Target, Phage Tail Protein X: MRTVVSRDGDLVPQLLWLSLGRDDDEAEEALYMVNPGLALYGPVLPAGVEIKLPILPEPVPTRVMNIWD

Starting minibinder: SDEEEIERLMRELKRLVKRAQELHPEEVEELIPKALKAQRMERNYFKYKEWYREHGRGDPERWERILKNLAEEIMQMIRQQIEAAKRILAQ

Predicted starting complex, target first:
């Protein structure tokens, strides 16, 4: 199982992007599911938090027919 | 303010990307995910400001710096996508 350790000031979506190449809502939801209690820190993490990286299925391309209708 | 500018830029991006999709649908395929990422970043900026207002502890100067850096990143991202949309529409 892969884990990373936060640095002071890490933003959760940036950590996701750097670690997994994704920062979409599904990736973020999976992160919180495998890390109970992570949400209590808010979006900016203190140093030293151990974060388990979820295993994400490859995203299914969703064709956007009419964006922002 | 940064908030007003982000909102203005995002409105402009939405208008241009919608029009580019209507007129040049195959040319916007790479633009759409970037535009959606920009929208997600704007949402997160306001969510983080609200979270700090309700739950924030610690150094307010640090929070101001984090939010300022994020706002600048968002505005740069949106401006890049606005320019991409304009190039598609100029064809």
């Amino acid at each position: 199982m892969r884990t990373v350790v936060s640095r002071d000031g890490d933003l959760v979506p940036q950590l996701l992007w750097l670690s997994l190449g994704r920062d979409d809502d599904e990736a973020e939801e999976a992160l919180y599911m495998v890390n109970p209690g992570l949400a209590l820190y808010g979006p900016v993490l203190p140093a030293g938090v151990e974060i388990k990286l979820p295993i994400l299925p490859e995203p299914v391309p969703t064709r956007v027919m009419n964006i922002w209708d | 303010s940064d908030e007003e500018e982000i909102e203005r830029l995002m409105r402009e991006l939405k208008r241009l990307v919608k029009r580019a999709q209507e007129l040049h649908p195959e040319e916007v395929e790479e633009l759409i995910p970037k535009a959606l990422k920009a929208q997600r970043m704007e949402r997160n900026y306001f969510k983080y400001k609200e979270w700090y207002r309700e739950h924030g502890r610690g150094d307010p100067e640090r929070w101001e710096r984090i939010l300022k850096n994020l706002a600048e990143e968002i505005m740069q991202m949106i401006r890049q996508q606005i320019e991409a949309a304009k190039r598609i529409l100029a064809q």

All structures and binding changes here are computed predictions, not measurements.

## Trial 1: K37R

The starting design is the first baseline. Its K37, on helix 2, forms a salt bridge with target D23. What does K37R do?

Result: Computed binding goes up, and K37R joins the baseline. R37 keeps the salt bridge and also lies against target W17 and D23, while binder L70 gains contact with target L11. Arginine's broad, flat tip probably adds packing without sacrificing charge.

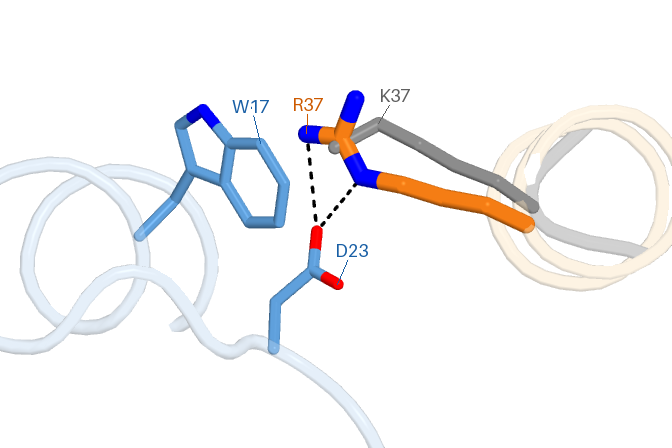
K37R beside target W17 and D23, with the old side chain gray, the new one orange and target residues blue. Throughout, dashed lines are the polar contacts of just the one model drawn; some don't hold up in repeat predictions, and the text doesn't count them.

## Trial 2: P25Y

Binder P25, on helix 2, makes no lasting contact with the target. Does P25Y matter?

Result: The mutant comes out behind in the prediction. Y25 finds no partner, binder V17 leaves target I67, and binder Q21 loses hydrogen bonds to the backbone of target V64 and M65. Proline's rigidity may help position neighboring helix 1.

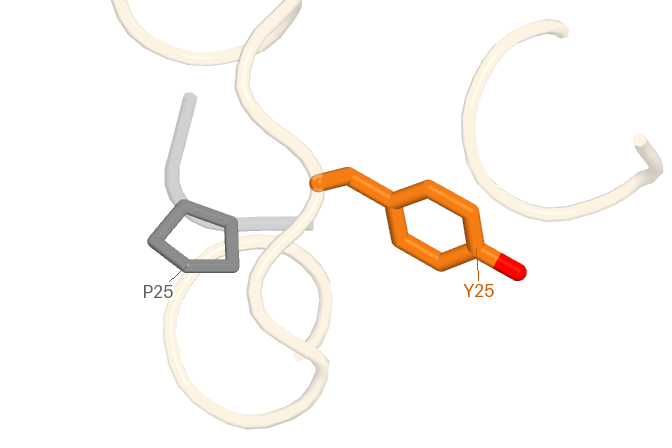
P25Y, with no target residue near enough to draw.

## Trial 3: N44H

Binder N44, on helix 2, only grazes target P13. How does N44H fare?

Result: Predicted affinity decreases sharply, and the binder can no longer be placed reliably on the target. That light contact explains little, though a histidine ring may be too bulky here.

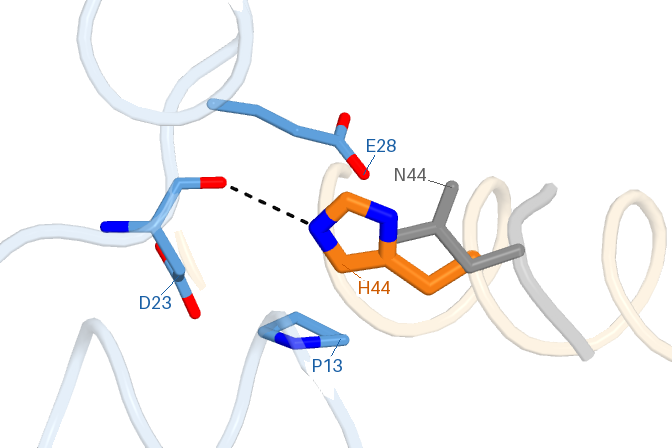
N44H with target P13, D23 and E28.

## Trial 4: R43L

On helix 2, binder R43 forms a salt bridge with target D25. What follows from R43L?

Result: The mutation is predicted to be very damaging, leaving the binding geometry uncertain. Leucine has neither arginine's charge nor its reach, and probably makes a poor neighbor for the aspartate.

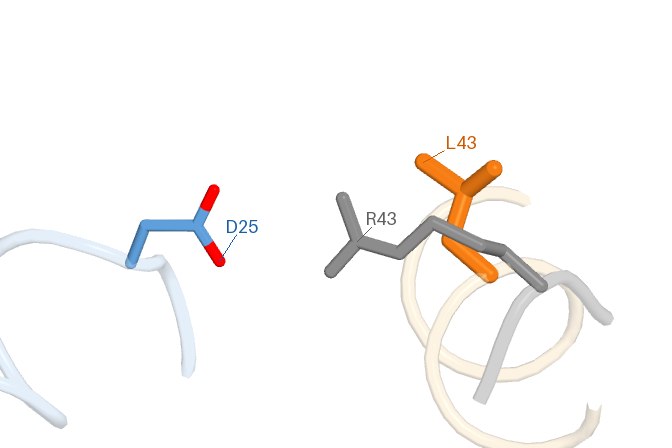
R43L with target D25.

## Trial 5: A38V

Binder A38 sits on helix 2 without a regular target partner. What is the effect of A38V?

Result: Computed binding is about the same, and the baseline keeps alanine. V38 does not engage the target either, so its extra bulk seems to fall outside the interface.

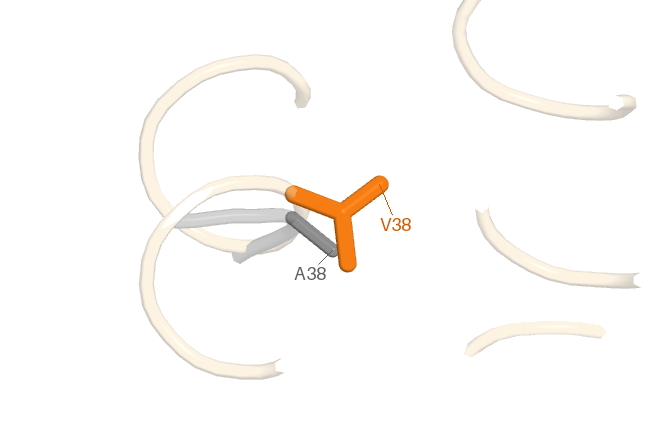
A38V, with no target residue in drawing range.

## Trial 6: G58D

Binder G58 lies in a loop and has no persistent target contact. Does G58D change the prediction?

Result: The mutation is predicted to be tolerated, with no real gain, and is not kept. D58 also stays clear of the target, which probably explains why the added charge matters little.

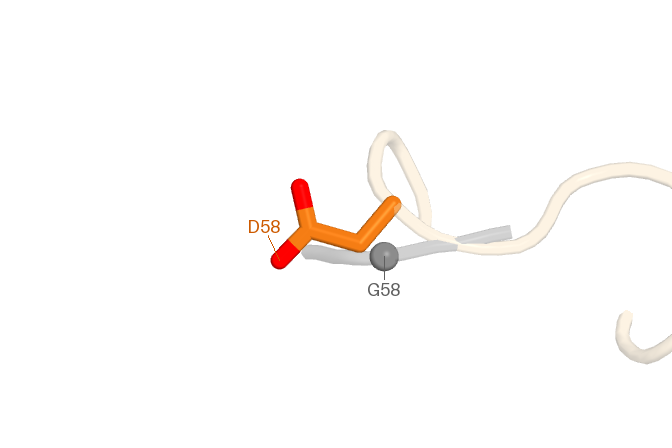
G58D, with no target residue close enough to show.

## Trial 7: Q21S

From helix 1, binder Q21 hydrogen-bonds to the backbone of target V64, M65 and I67 and rests against I67. What happens with Q21S?

Result: This is expected to be a weaker binder. S21 holds none of those contacts, and binder V17 loses target I67. Serine is polar but probably too short to reach that backbone.

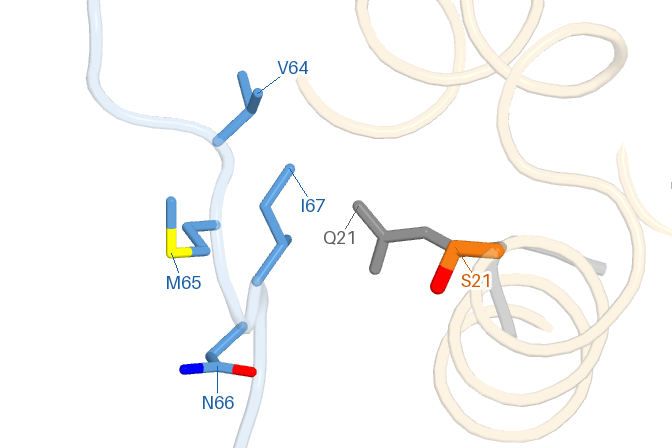
Q21S with target V64, M65, N66 and I67.

## Trial 8: K14I+I66A

Binder K14, on helix 1, lies against target W68, while binder I66, on helix 3, touches target L11 and V44. How does K14I+I66A compare?

Result: The pair comes out about level with the baseline in the prediction and is not adopted. Both new side chains keep their partners. Binder K18 gains a hydrogen bond to the target W68 backbone, and binder R62 settles against target D8 and G9. Losses at binder M10, V17 and Q21 may offset these gains.

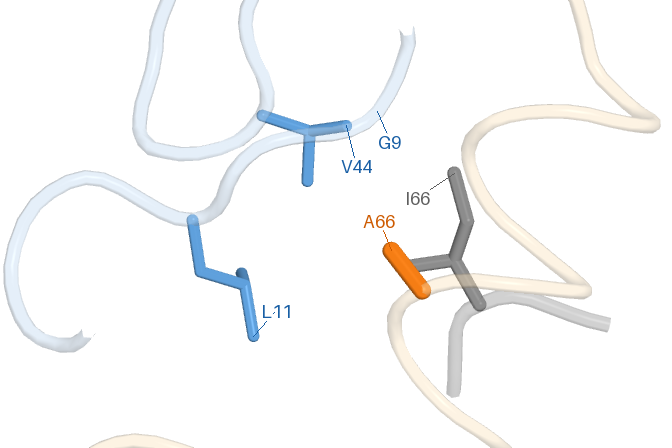
I66A with target G9, L11 and V44.

## Trial 9: M10D+R43K

Binder M10, on helix 1, touches target W68, and binder R43 pairs with target D25. What does M10D+R43K do?

Result: Computed binding goes down steeply, with no dependable model of the complex. Aspartate probably suits the tryptophan ring poorly, and lysine may not reproduce arginine's geometry despite sharing its charge. Either or both could be responsible.

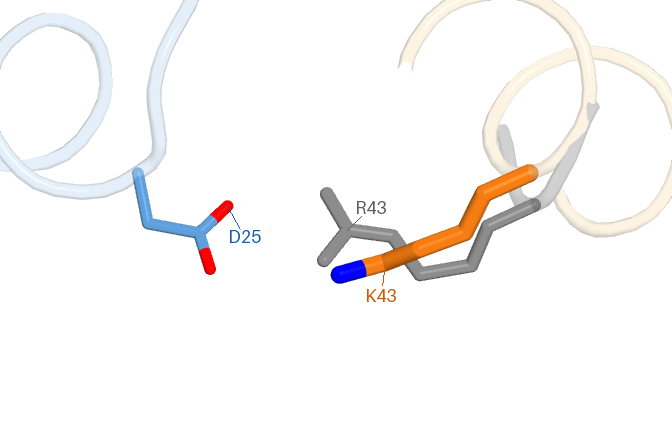
R43K with target D25.

## Trial 10: I32W+L70Q

Binder I32, on helix 2, meets target V64 and I67, and binder L70, on helix 3, meets target L11. How does I32W+L70Q fare?

Result: It falls far behind in the prediction, and its placement is unresolved. Tryptophan may crowd one hydrophobic patch while glutamine brings polarity to the other, but the effects cannot be separated.

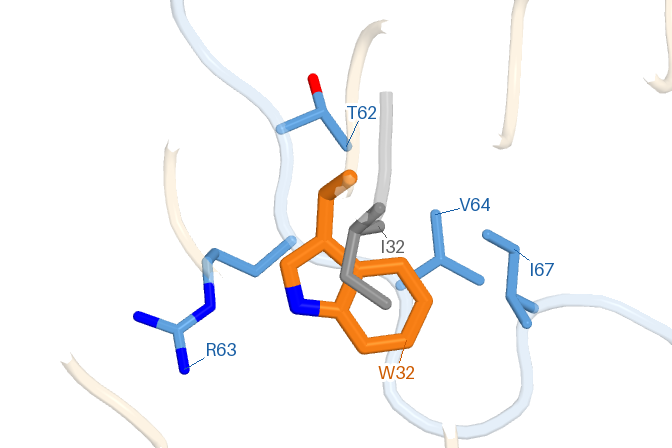
I32W with target T62, R63, V64 and I67.

## Trial 11: R40A+I66M

Binder R40, on helix 2, lies against target D23 and D24, forming a salt bridge with D23 and a hydrogen bond to its backbone. Binder I66 touches target L11 and V44. What comes of R40A+I66M?

Result: Predicted affinity decreases greatly, and no trustworthy arrangement emerges. Alanine cannot replace arginine's polar interactions, making R40A the likelier cause, although I66M may contribute.

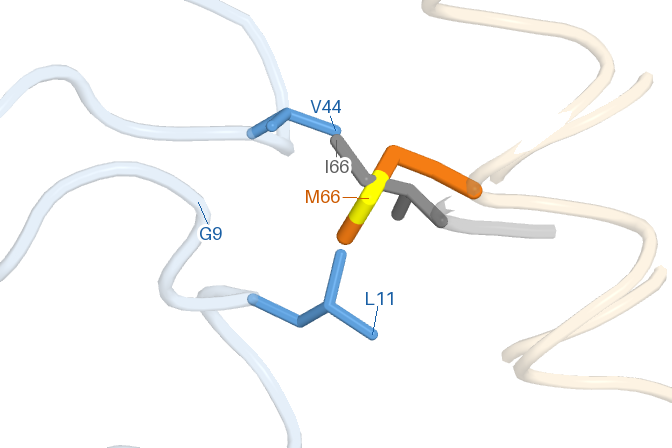
I66M with target G9, L11 and V44.

## Trial 12: L36F+R40S

On helix 2, binder L36 contacts target I67 and W68, while binder R40 engages target D23 and D24. Where does L36F+R40S land?

Result: It is expected to be a much weaker binder, with no clear position on the target. Losing R40 is again a plausible cause, but crowding by phenylalanine cannot be excluded.

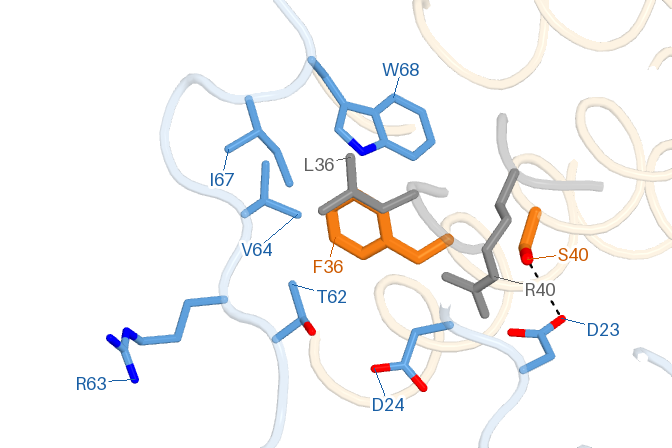
L36F+R40S with target residues including D23, D24, I67 and W68.

## Trial 13: Q21L+W51H

Binder Q21 bonds to the backbone of target V64, M65 and I67. Binder W51, on helix 2, covers target Y41, G42 and P43. What is the effect of Q21L+W51H?

Result: The pair is predicted to be severely damaging, and its contacts cannot be assigned reliably. Leucine's side chain cannot form hydrogen bonds and histidine offers less surface than tryptophan, so both may cost something.

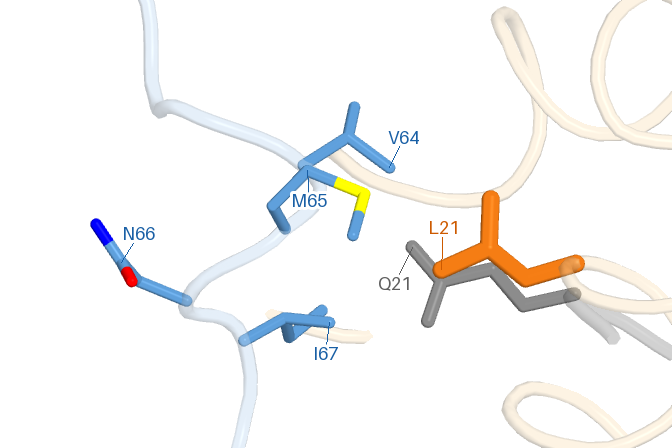
Q21L with target V64, M65, N66 and I67.

## Trial 14: W51E

Binder W51 spreads its ring over target Y41, G42 and P43. What does W51E do alone?

Result: Computed binding goes down a long way, leaving no well-defined complex. This patch probably needs a broad nonpolar surface, which glutamate lacks. That reading also fits the trial containing W51H.

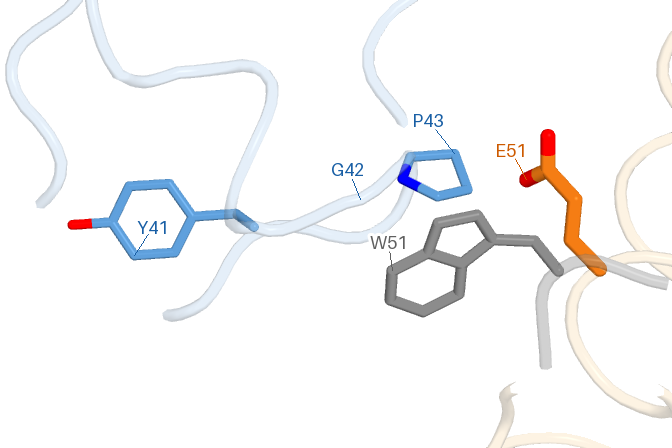
W51E with target Y41, G42 and P43.

## Trial 15: Q21R+E73S

Binder Q21 hydrogen-bonds to the backbone of target V64, M65 and I67, and binder E73, on helix 3, to target Q14. How does Q21R+E73S compare?

Result: Predicted affinity decreases. R21 trades the backbone bonds for a salt bridge with target D69, and S73 has no lasting partner. Binder V17 and I32 lose target I67, and binder L70 loses target L11. The new bridge apparently cannot repay the combined losses.

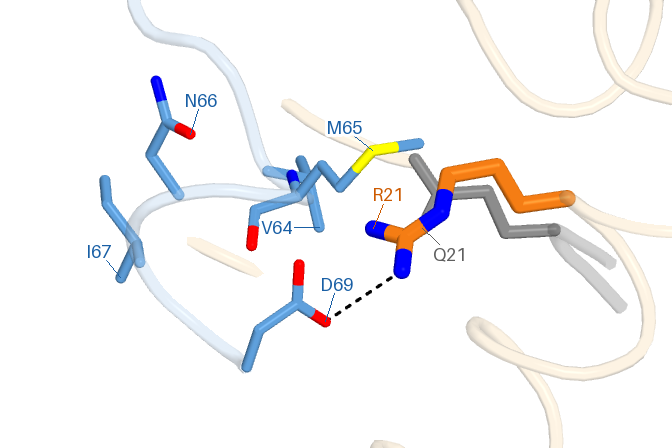
Q21R with target V64, M65, N66, I67 and D69.

## Trial 16: K14N

Binder K14 rests against target W68. What happens with K14N?

Result: The mutant comes out far behind in the prediction, with no convincing bound arrangement. Isoleucine keeps this contact in trial 8, so lysine's hydrocarbon stem probably matters more than its charge. Short, polar asparagine offers little comparable surface.

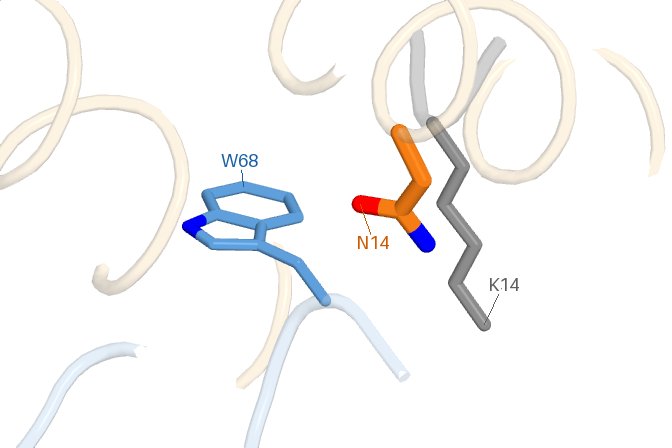
K14N with target W68.

## Trial 17: L36Q+Y48V

On helix 2, binder L36 touches target I67 and W68, and binder Y48 touches target L11, P13 and P43. What follows from L36Q+Y48V?

Result: Predicted affinity increases greatly, and both mutations join the baseline. Q36 stays against target I67 and hydrogen-bonds to its backbone, while V48 fits against target P43 and V44. Binder Q39 gains a bond to the target D69 backbone, and binder N44 closes on target P13. Binder V17 loses target I67, and binder Q21 its bonds to target V64 and M65. A smaller residue and a new polar contact may seat helix 2 better, but neither mutation can be credited alone.

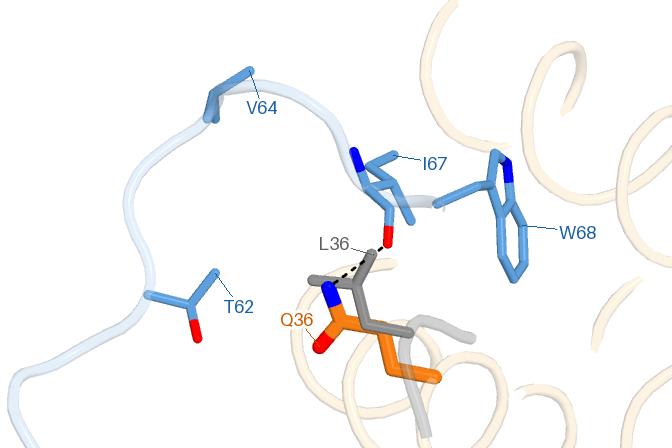
L36Q with target T62, V64, I67 and W68.

## Trial 18: R37Y+E73N

Binder R37 lies against target W17 and forms a salt bridge with target D23, while binder E73 hydrogen-bonds to target Q14. How does R37Y+E73N fare against the new baseline?

Result: Computed binding goes down. Y37 bonds to target Q14 and touches target W17 and L18, while N73 makes no lasting contact. Binder R40 shifts from target D23 and D24 toward W17. Binder M41 picks up target Q14 and binder R43 picks up target D23, but these gains apparently do not cover the losses.

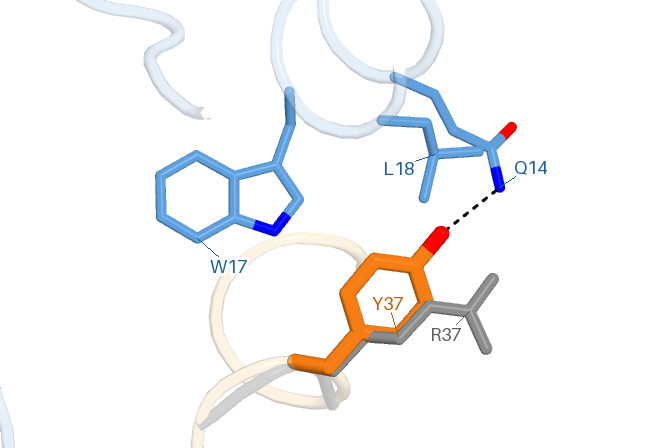
R37Y with target Q14, W17 and L18, the old binder overlaid on the new pose.

## Trial 19: Q39M

Binder Q39, on helix 2, touches target W68 and hydrogen-bonds to the target D69 backbone. What does Q39M do?

Result: The mutant is expected to be a weaker binder. M39 keeps target W68 but loses the hydrogen bond. Binder Q36 also loses its bond to target I67, and binder M10 leaves target W68. Glutamine's amide probably helps hold this target segment in place.

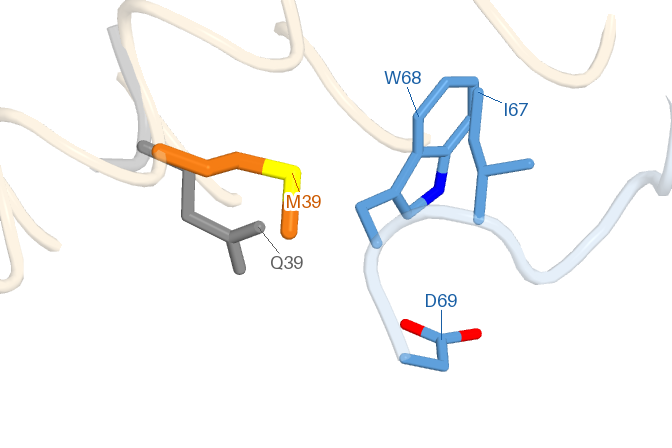
Q39M with target I67, W68 and D69.

## What the target wants

The best design carries L36Q+R37+Y48V, with R37 coming from K37R, and comes out far ahead of the start in the prediction.

Final sequence: SDEEEIERLMRELKRLVKRAQELHPEEVEELIPKAQRAQRMERNYFKVKEWYREHGRGDPERWERILKNLAEEIMQMIRQQIEAAKRILAQ

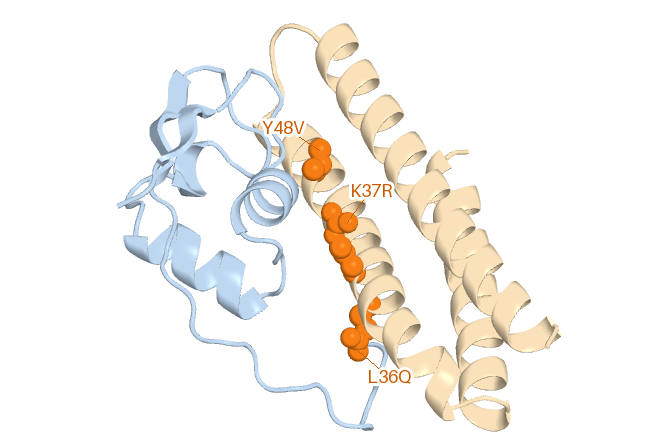
The final complex, with the target pale blue, the binder pale orange and side chains that differ from the start as orange spheres.

The predictions favor arginines at binder positions 37, 40 and 43, facing the acidic target residues D23, D24, D25 and D69. The case for R40 is less direct, since it changes only alongside other mutations.

Around target I67 and W68, they favor nonpolar surface from binder M10, K14, V17, I32 and A35, with glutamines at 36 and 39 bonding to the target backbone. Binder Q21 matters in the earlier baseline but has no lasting contact in the final complex.

Along target Y41 to V44, they favor a large aromatic at binder position 51 and, at least together with Q36, a compact valine at 48. Binder W63, I66 and L70 extend the hydrophobic contact over target V44 and L11, while binder R62 and E73 add polar links to target D8 and Q14.

The predictions argue against removing the binder's interface arginines or introducing asparagine at 14, methionine at 39, histidine at 44 or glutamate at 51. Even positions without a target contact need care: changes at binder positions 38 and 58 are predicted to be tolerated, but P25Y lowers computed binding.